Scientist: The target is the chaperone modulator CbpM from Pseudoalteromonas, possibly just one domain of it: MQIIVTQKEDLLTSTELCLSSDINEAILYELVEHSIAVPIEGKHVAEWKFTVSAVTLVKKAARIQHDFSLDWSAIALILQLLNERDELILENEMLKRHLSRFNHLE

The starting nanobody, numbered sequentially along its chain, is: QVQLVESGGGLVQAGDSLRLSCAASGLTFSDYVMGWFRQAPGREREFVASIFDSGYTSYGTDSVKGRFAISRDNAKNTMYLQMNSLKPEDTAVYYCAAGRPGGFRERVEYWGQGTQVTVSS

Modelled complex:
């Protein structure tokens, strides 16, 4: 299996995204409406193209919806907050590495 | 030059119905997600409903869902909002909106000037 996420030319159609993420087209419209899945090109559903990274995010959104029965606007906010948390964790780890190089007292 | 022109607003009694229209010009209508937003005095503008070119629809709140119905006629470059069982809390300026797929609720490209809907008790 190729790691498609590393290739910009590997785009998914709406059908491929739905199949890969185990969602139907109605859910795809909701995810697009709420910017959870953002088509990078195409004006109509038949022409939409998504990056492979959309599969991971769509699956995460669908799992949250299933586990918590939340509306899609709440799920979009949760995903945004999780991303911000991940960015802060990365920044914290980077700062800790800088401190550990120069600081042996702690 | 893109123009979105709303019509059909007015003063009605609670329980009445109204149908809003939005006539679009200066754009390829079928390329756009169309929708309605509303803004009551002293409140932030809120999403009411949207409709994709395919006819797929989405609604903002449960209080709107089941009472309001969005539709579009791509041949006439017109979008509609049928509002049934109107309540005083539906009183607002209603805005026609057009945007691209992906984040329509946050990234409206074109706004109409708005039409006033007033529902008296």
């Amino acid at each position: 299996m190729q790691i498609i996420v590393t290739q910009k030319e590997d785009l998914l159609t709406s059908t491929e995204l739905c199949l890969s993420s185990d969602i139907n087209e109605a859910i795809l419209y909701e995810l697009v409406e709420h910017s959870i899945a953002v088509p990078i090109e195409g004006k109509h559903v038949a022409e939409w193209k998504f990056t492979v990274s959309a599969v991971t995010l769509v699956k995460k959104a669908a799992r949250i919806q299933h586990d918590f029965s939340l509306d899609w606007s709440a799920i979009a906010l949760i995903l945004q907050l999780l991303n911000e948390r991940d960015e802060l964790i990365l920044e914290n780890e980077m700062l800790k590495r800088h401190l550990s190089r120069f600081n042996h007292l702690e | 030059q893109v123009q979105l022109v709303e019509s059909g607003g007015g003063l009605v009694q609670a329980g009445d119905s109204l149908r809003l229209s939005c006539a679009a010009s200066g754009l390829t209508f079928s390329d756009y997600v169309m929708g309605w937003f509303r803004q009551a005095p002293g409140r932030e503008r809120e999403f009411v409903a949207s409709i994709f070119d395919s006819g797929y629809t989405s609604y903002g709140t449960d209080s709107v869902k089941g009472r309001f119905a969005i539709s579009r006629d791509n041949a006439k470059n017109t979008m509609y909002l049928q509002m049934n069982s109107l309540k005083p809390e539906d009183t607002a300026v209603y805005y026609c909106a057009a945007g691209r797929p992906g984040g329509f609720r946050e990234r409206v490209e074109y706004w109409g000037q708005g039409t006033q809907v007033t529902v008296s008790s």

Colleague: All the structures and binding changes here are computed predictions, not measurements.

Scientist: In the binder's CDR1, Ser30 grazes the target's His44. In CDR2, Tyr56 lies against target Ala26, Tyr29 and Glu30, hydrogen-bonding to Glu30 and the Ala26 backbone. Is Ser30Thr + Tyr56Asn harmful or helpful?

Colleague: Harmful, by prediction, and no reliable bound structure emerges. Asparagine may be too short to replace the ring along that helix, but the two edits can't be separated.

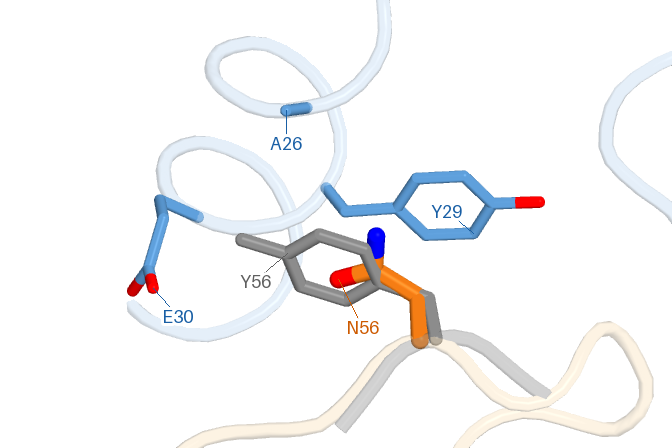
Tyr56Asn beside target Ala26, Tyr29 and Glu30, with the old side chain gray, the new one orange and target residues blue. Here and below, any dashes link polar atoms that lie close in one sampled model; some don't hold up in repeat predictions, and the text doesn't count them.

Scientist: Predict the consequence of Tyr56Leu alone, at that same helix contact.

Colleague: Probably weaker engagement, again with no dependable placement. Leucine is hydrophobic but lacks the flat ring and hydroxyl, so greasiness alone seems insufficient.

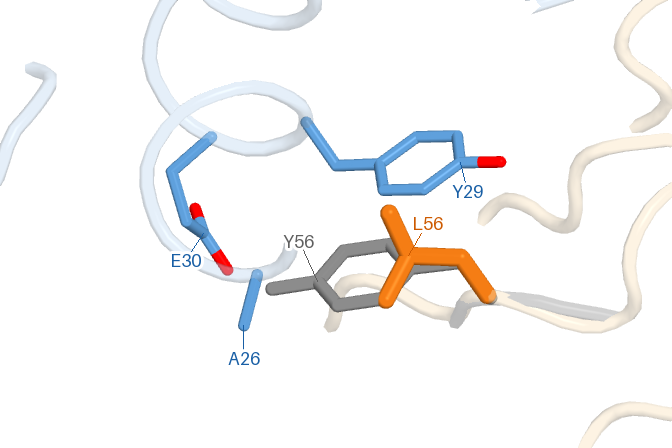
Tyr56Leu, laid onto the earlier pose, with target Ala26, Tyr29 and Glu30.

Scientist: In CDR3, the backbone of Gly103 hydrogen-bonds to target Val32 and Ser35. Does Gly103Ala bind more tightly or more loosely than the running best?

Colleague: More tightly, in the model, so it becomes the running best. Ala103 gives up those bonds and only brushes Ser35, while the binder's Gly102 gains a backbone bond to Ser35. Alanine may steady the loop, though the contacts don't clearly explain the gain.

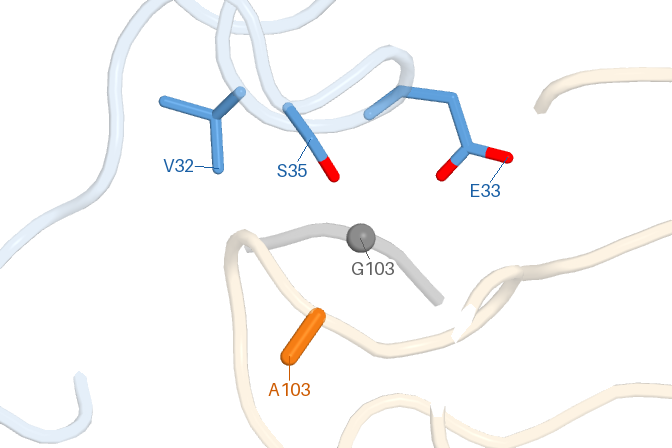
Gly103Ala with target Val32, Glu33 and Ser35.

Scientist: Ser54 in CDR2 hydrogen-bonds to the target's Tyr29. Does Ser54Trp compromise binding?

Colleague: Yes, severely, according to the prediction, which finds no convincing complex. A bulky indole probably can't fit where the small hydroxyl meets Tyr29.

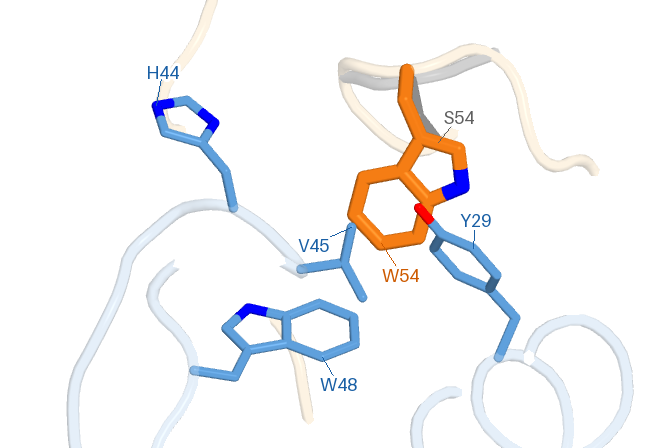
Ser54Trp, laid onto the earlier pose, with target Tyr29, His44, Val45 and Trp48.

Scientist: Phe52 in CDR2 rests on target Tyr29, Val32, Glu33 and Trp48, and Ala103 skims Ser35. Is Phe52His + Ala103Phe harmful or helpful?

Colleague: Very harmful, the model suggests, and the binding arrangement becomes uncertain. The smaller, more polar histidine may suit that largely hydrophobic patch poorly, but Phe103 could also be responsible.

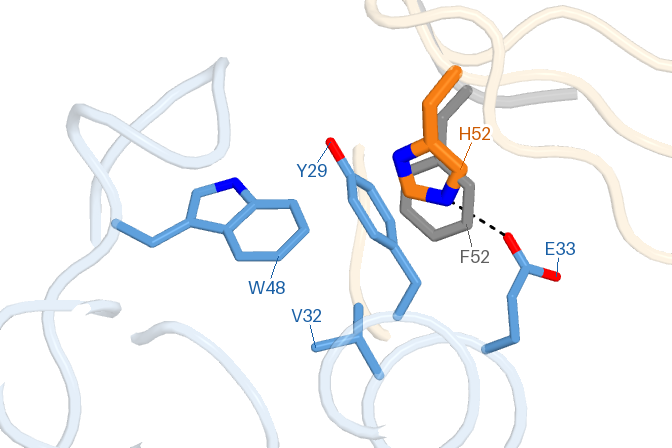
Phe52His with target Tyr29, Val32, Glu33 and Trp48.

Scientist: Arg105 in CDR3 leans on the target's Glu33 and forms a salt bridge with it. What does Arg105Glu do to engagement?

Colleague: It probably weakens it greatly, and no trustworthy structure results. Reversing the charge would replace an attraction with two carboxylates repelling each other.

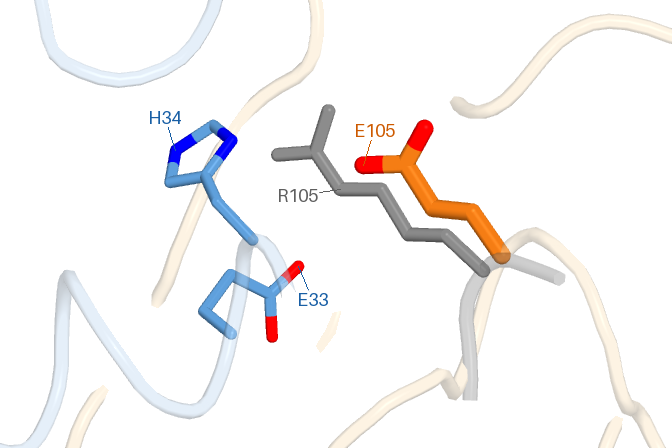
Arg105Glu, laid onto the earlier pose, with target Glu33 and His34.

Scientist: Tyr56 still covers target Ala26, Tyr29 and Glu30. Would you tell me whether Tyr56Lys binds more tightly or more loosely?

Colleague: Far more loosely, as computed, with no clear docking position. Lysine could in principle pair with the target's Glu30, but a flexible chain is presumably a poor substitute for the ring's broad surface.

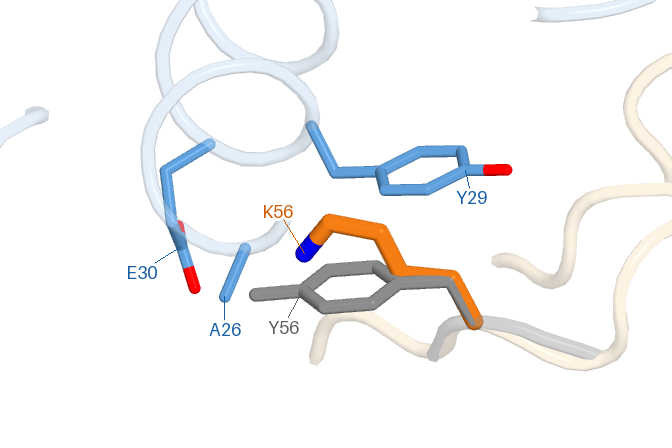
Tyr56Lys, laid onto the earlier pose, with target Ala26, Tyr29 and Glu30.

Scientist: Asp31 in CDR1 touches and salt-bridges target Lys43, while Asp53 in CDR2 touches and hydrogen-bonds to target His44. Does Asp31Asn + Asp53Ile compromise binding?

Colleague: Yes, the predicted loss is large, and the model can't settle on a complex. Both carboxylates facing this target loop disappear together, so either or both may matter.

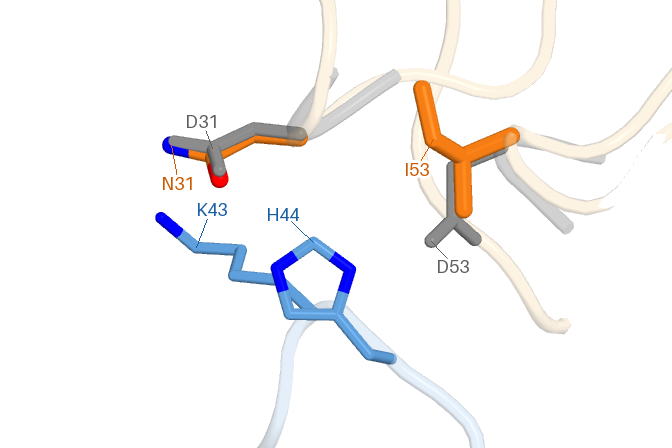
Asp31Asn + Asp53Ile, laid onto the earlier pose, with target Lys43 and His44.

Scientist: Is Asp53Lys by itself, at that His44 contact, harmful or helpful?

Colleague: Strongly harmful in the prediction, with no credible bound arrangement. It removes a hydrogen-bond acceptor and brings positive charge near the target's Lys43, both plausible costs.

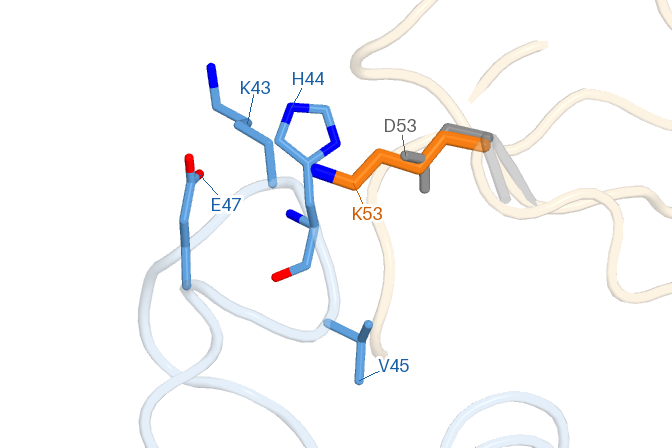
Asp53Lys, laid onto the earlier pose, with target Lys43, His44, Val45 and Glu47.

Scientist: Back to Phe52, against target Tyr29, Val32, Glu33 and Trp48. Predict the consequence of Phe52Tyr.

Colleague: Probably stronger engagement, and it joins Ala103 in the running best. The ring still meets Tyr29 and Trp48, and now there is a hydrogen bond to Glu33. Packing on Val32 goes, as do the binder's Tyr56 contacts with Ala26. Adding a hydroxyl while keeping the aromatic core seems to outweigh those losses.

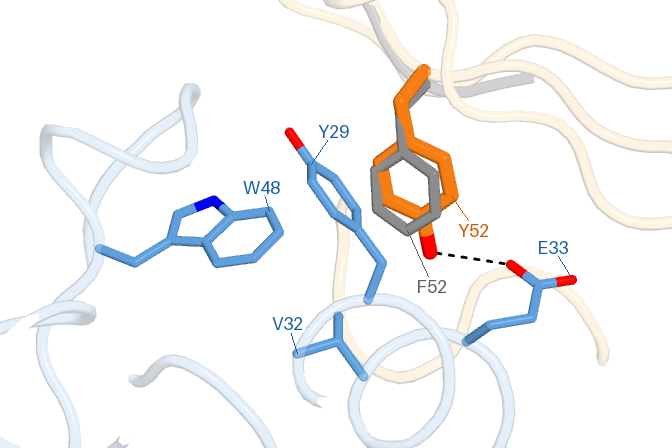
Phe52Tyr with target Tyr29, Val32, Glu33 and Trp48.

Scientist: Ser54 keeps its hydrogen bond to target Tyr29. Does Ser54Arg bind more tightly or more loosely than the running best?

Colleague: Much more loosely, the model predicts, without placing it convincingly. Arginine can donate hydrogen bonds but is large, like tryptophan, which suggests this spot needs something small.

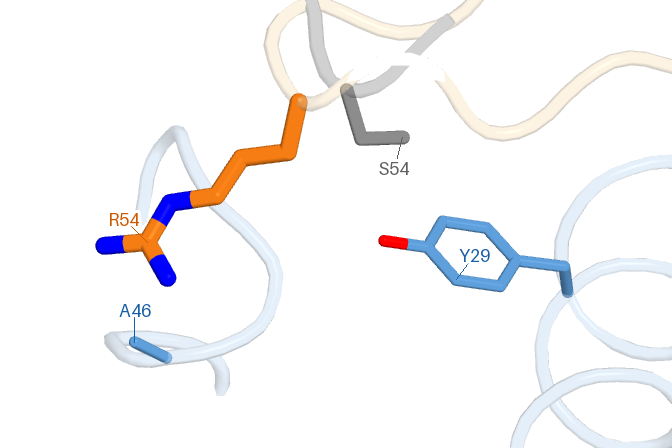
Ser54Arg with target Tyr29 and Ala46.

Scientist: The binder's Ser30 and Ala103 make only glancing contact with target His44 and Ser35, respectively. Does Ser30Tyr + Ala103Arg compromise binding?

Colleague: No, it's a predicted improvement, and both edits are carried forward. Tyr30 lies against His44, and Arg103 reaches the target's Val38. Longer side chains plausibly turn marginal contacts into useful packing, although neither edit can take the credit alone.

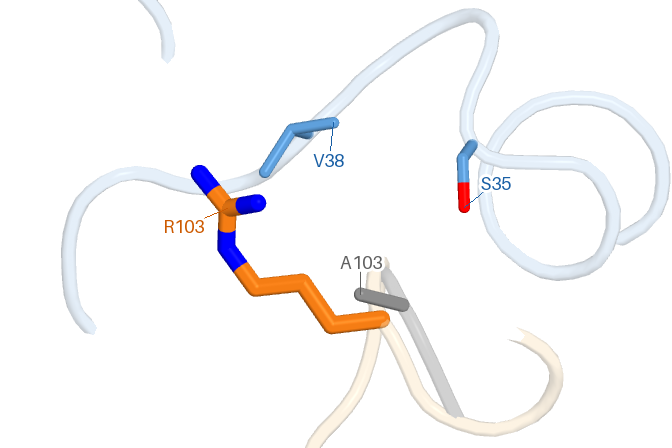
Ala103Arg with target Ser35 and Val38.

Scientist: Pro101 in CDR3 sits against the target's Trp48. Is Pro101Val harmful or helpful?

Colleague: Very harmful, as modelled. Valine keeps the Trp48 contact and adds target Pro39, but the binder's Glu106 loses its hydrogen bond to target Ser35. Proline's ring restricts the backbone, so it may hold CDR3 in a shape worth more than extra packing.

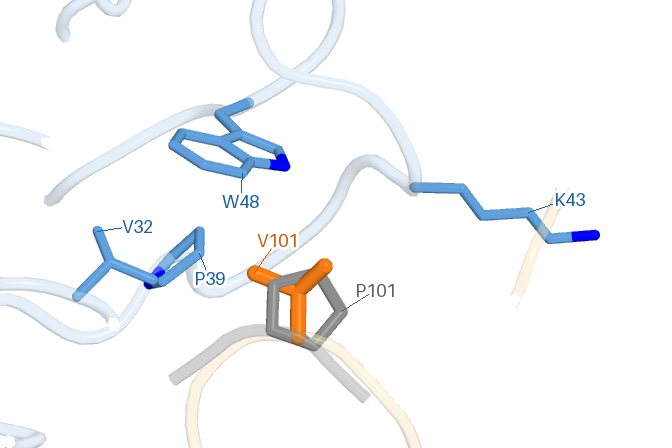
Pro101Val with target Val32, Pro39, Lys43 and Trp48.

Scientist: Ser50 in CDR2 hydrogen-bonds to target Glu33. What do you expect from Ser50Lys?

Colleague: Probably much weaker engagement, with no reliable complex. The charges look complementary, but the binder's Tyr52, Ser58 and Arg105 already surround Glu33, and may leave no room for lysine.

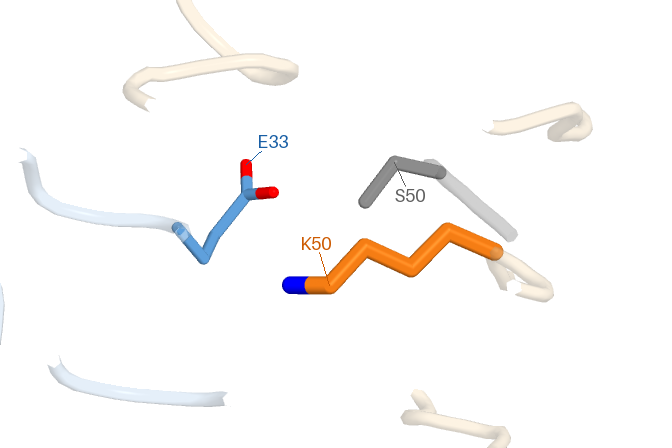
Ser50Lys with target Glu33.

Scientist: Asp53 still touches and hydrogen-bonds to target His44. Does Asp53Tyr bind more tightly or more loosely?

Colleague: Far more loosely, by prediction. Tyrosine packs against His44 without the hydrogen bond, and the binder's Asp31 also loses one it had formed to that histidine. Together with the earlier substitutions, this suggests a need for a compact, acidic partner.

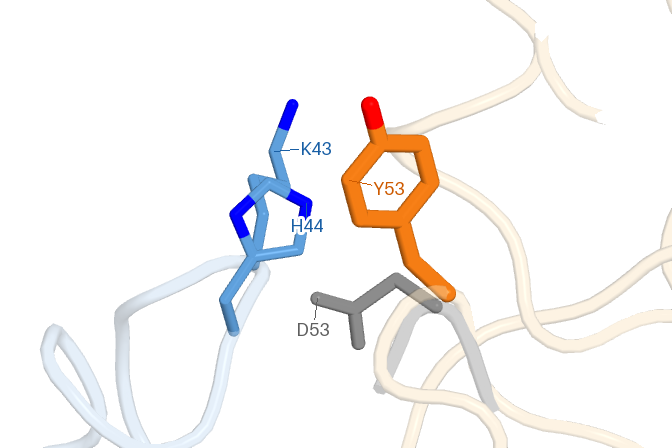
Asp53Tyr with target Lys43 and His44.

Scientist: Ser58 in CDR2 rests against target Glu33. Does Ser58Arg compromise binding?

Colleague: Yes, heavily, in the computed result. Arg58 does form salt bridges with target Glu30 and Glu33. The binder's Tyr56 also regains Ala26, Arg103 touches Ser35, and the Phe104 backbone bonds to Glu33. But hydrogen bonds vanish from binder Ser50 to Glu33, Asp53 to His44 and Gly102 to Ser35. Accommodating arginine seems to shift the interface, costing more than the new contacts repay.

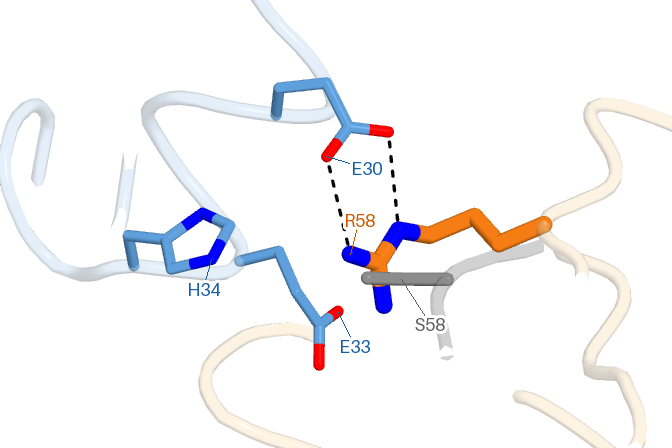
Ser58Arg with target Glu30, Glu33 and His34.

Scientist: The binder's Tyr30 lies on target His44, and Pro101 on Trp48. Is Tyr30Glu + Pro101Ile harmful or helpful?

Colleague: Very harmful, the prediction says, leaving the placement unresolved. Isoleucine branches like valine and may similarly disturb CDR3, but losing the Tyr30 ring could contribute too.

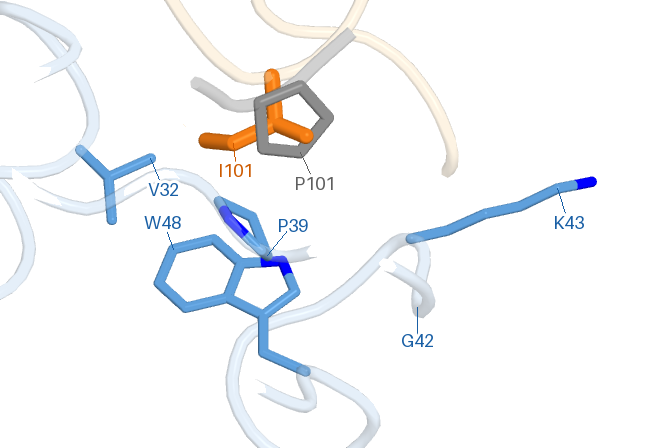
Pro101Ile with target Val32, Pro39, Gly42, Lys43 and Trp48.

Scientist: Tyr56 now lies along target Tyr29 and Glu30, hydrogen-bonding to the latter. Predict the consequence of Tyr56Arg.

Colleague: Probably far weaker engagement, with no believable bound structure. As with lysine, a positive charge near the glutamate apparently can't replace tyrosine's ring and hydroxyl.

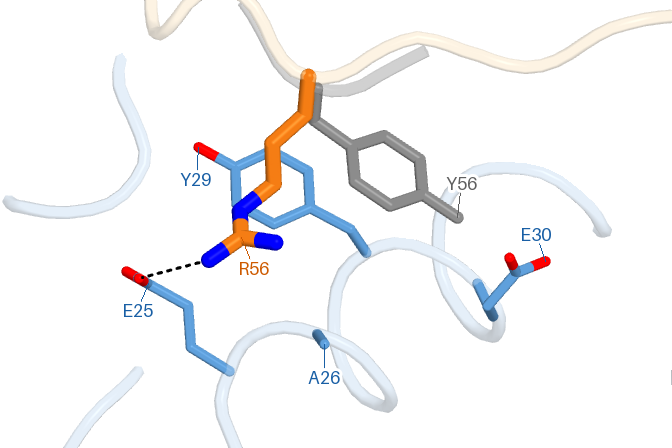
Tyr56Arg with target Glu25, Ala26, Tyr29 and Glu30.

Scientist: Which design comes out best overall?

Colleague: The one with Ser30Tyr + Phe52Tyr + Gly103Arg relative to the start. It is predicted to bind far better, with moderate confidence in its interface: QVQLVESGGGLVQAGDSLRLSCAASGLTFYDYVMGWFRQAPGREREFVASIYDSGYTSYGTDSVKGRFAISRDNAKNTMYLQMNSLKPEDTAVYYCAAGRPGRFRERVEYWGQGTQVTVSS

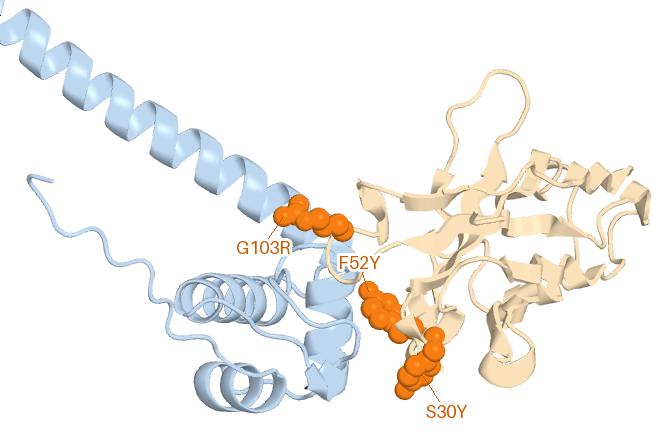
The final complex, with the target pale blue, the binder pale orange and side chains that differ from the start as orange spheres.

Scientist: What does this target want from a binder?

Colleague: The predictions favor aromatics and small polar residues along the target's helix. Binder Tyr52 packs against Tyr29 and Trp48 while bonding to Glu33, and Tyr56 covers Tyr29 and Glu30. Serines suit binder positions 50, 54 and 58, and Arg105 supplies the positive partner for Glu33.

At the target's Lys43 and His44, they favor the binder's acidic Asp31 and Asp53, with firmer evidence for Asp53. In CDR3, they favor Pro101 against Trp48. Larger side chains can be accommodated at binder positions 30 and 103, where tyrosine and arginine helped as a pair.

They argue against replacing Tyr56 or Pro101, enlarging those serines, or reversing the charge at 53 or 105. Above all, a nearby glutamate is not reason enough to add lysine or arginine: at binder positions 50, 56 and 58, doing so sharply weakens predicted binding.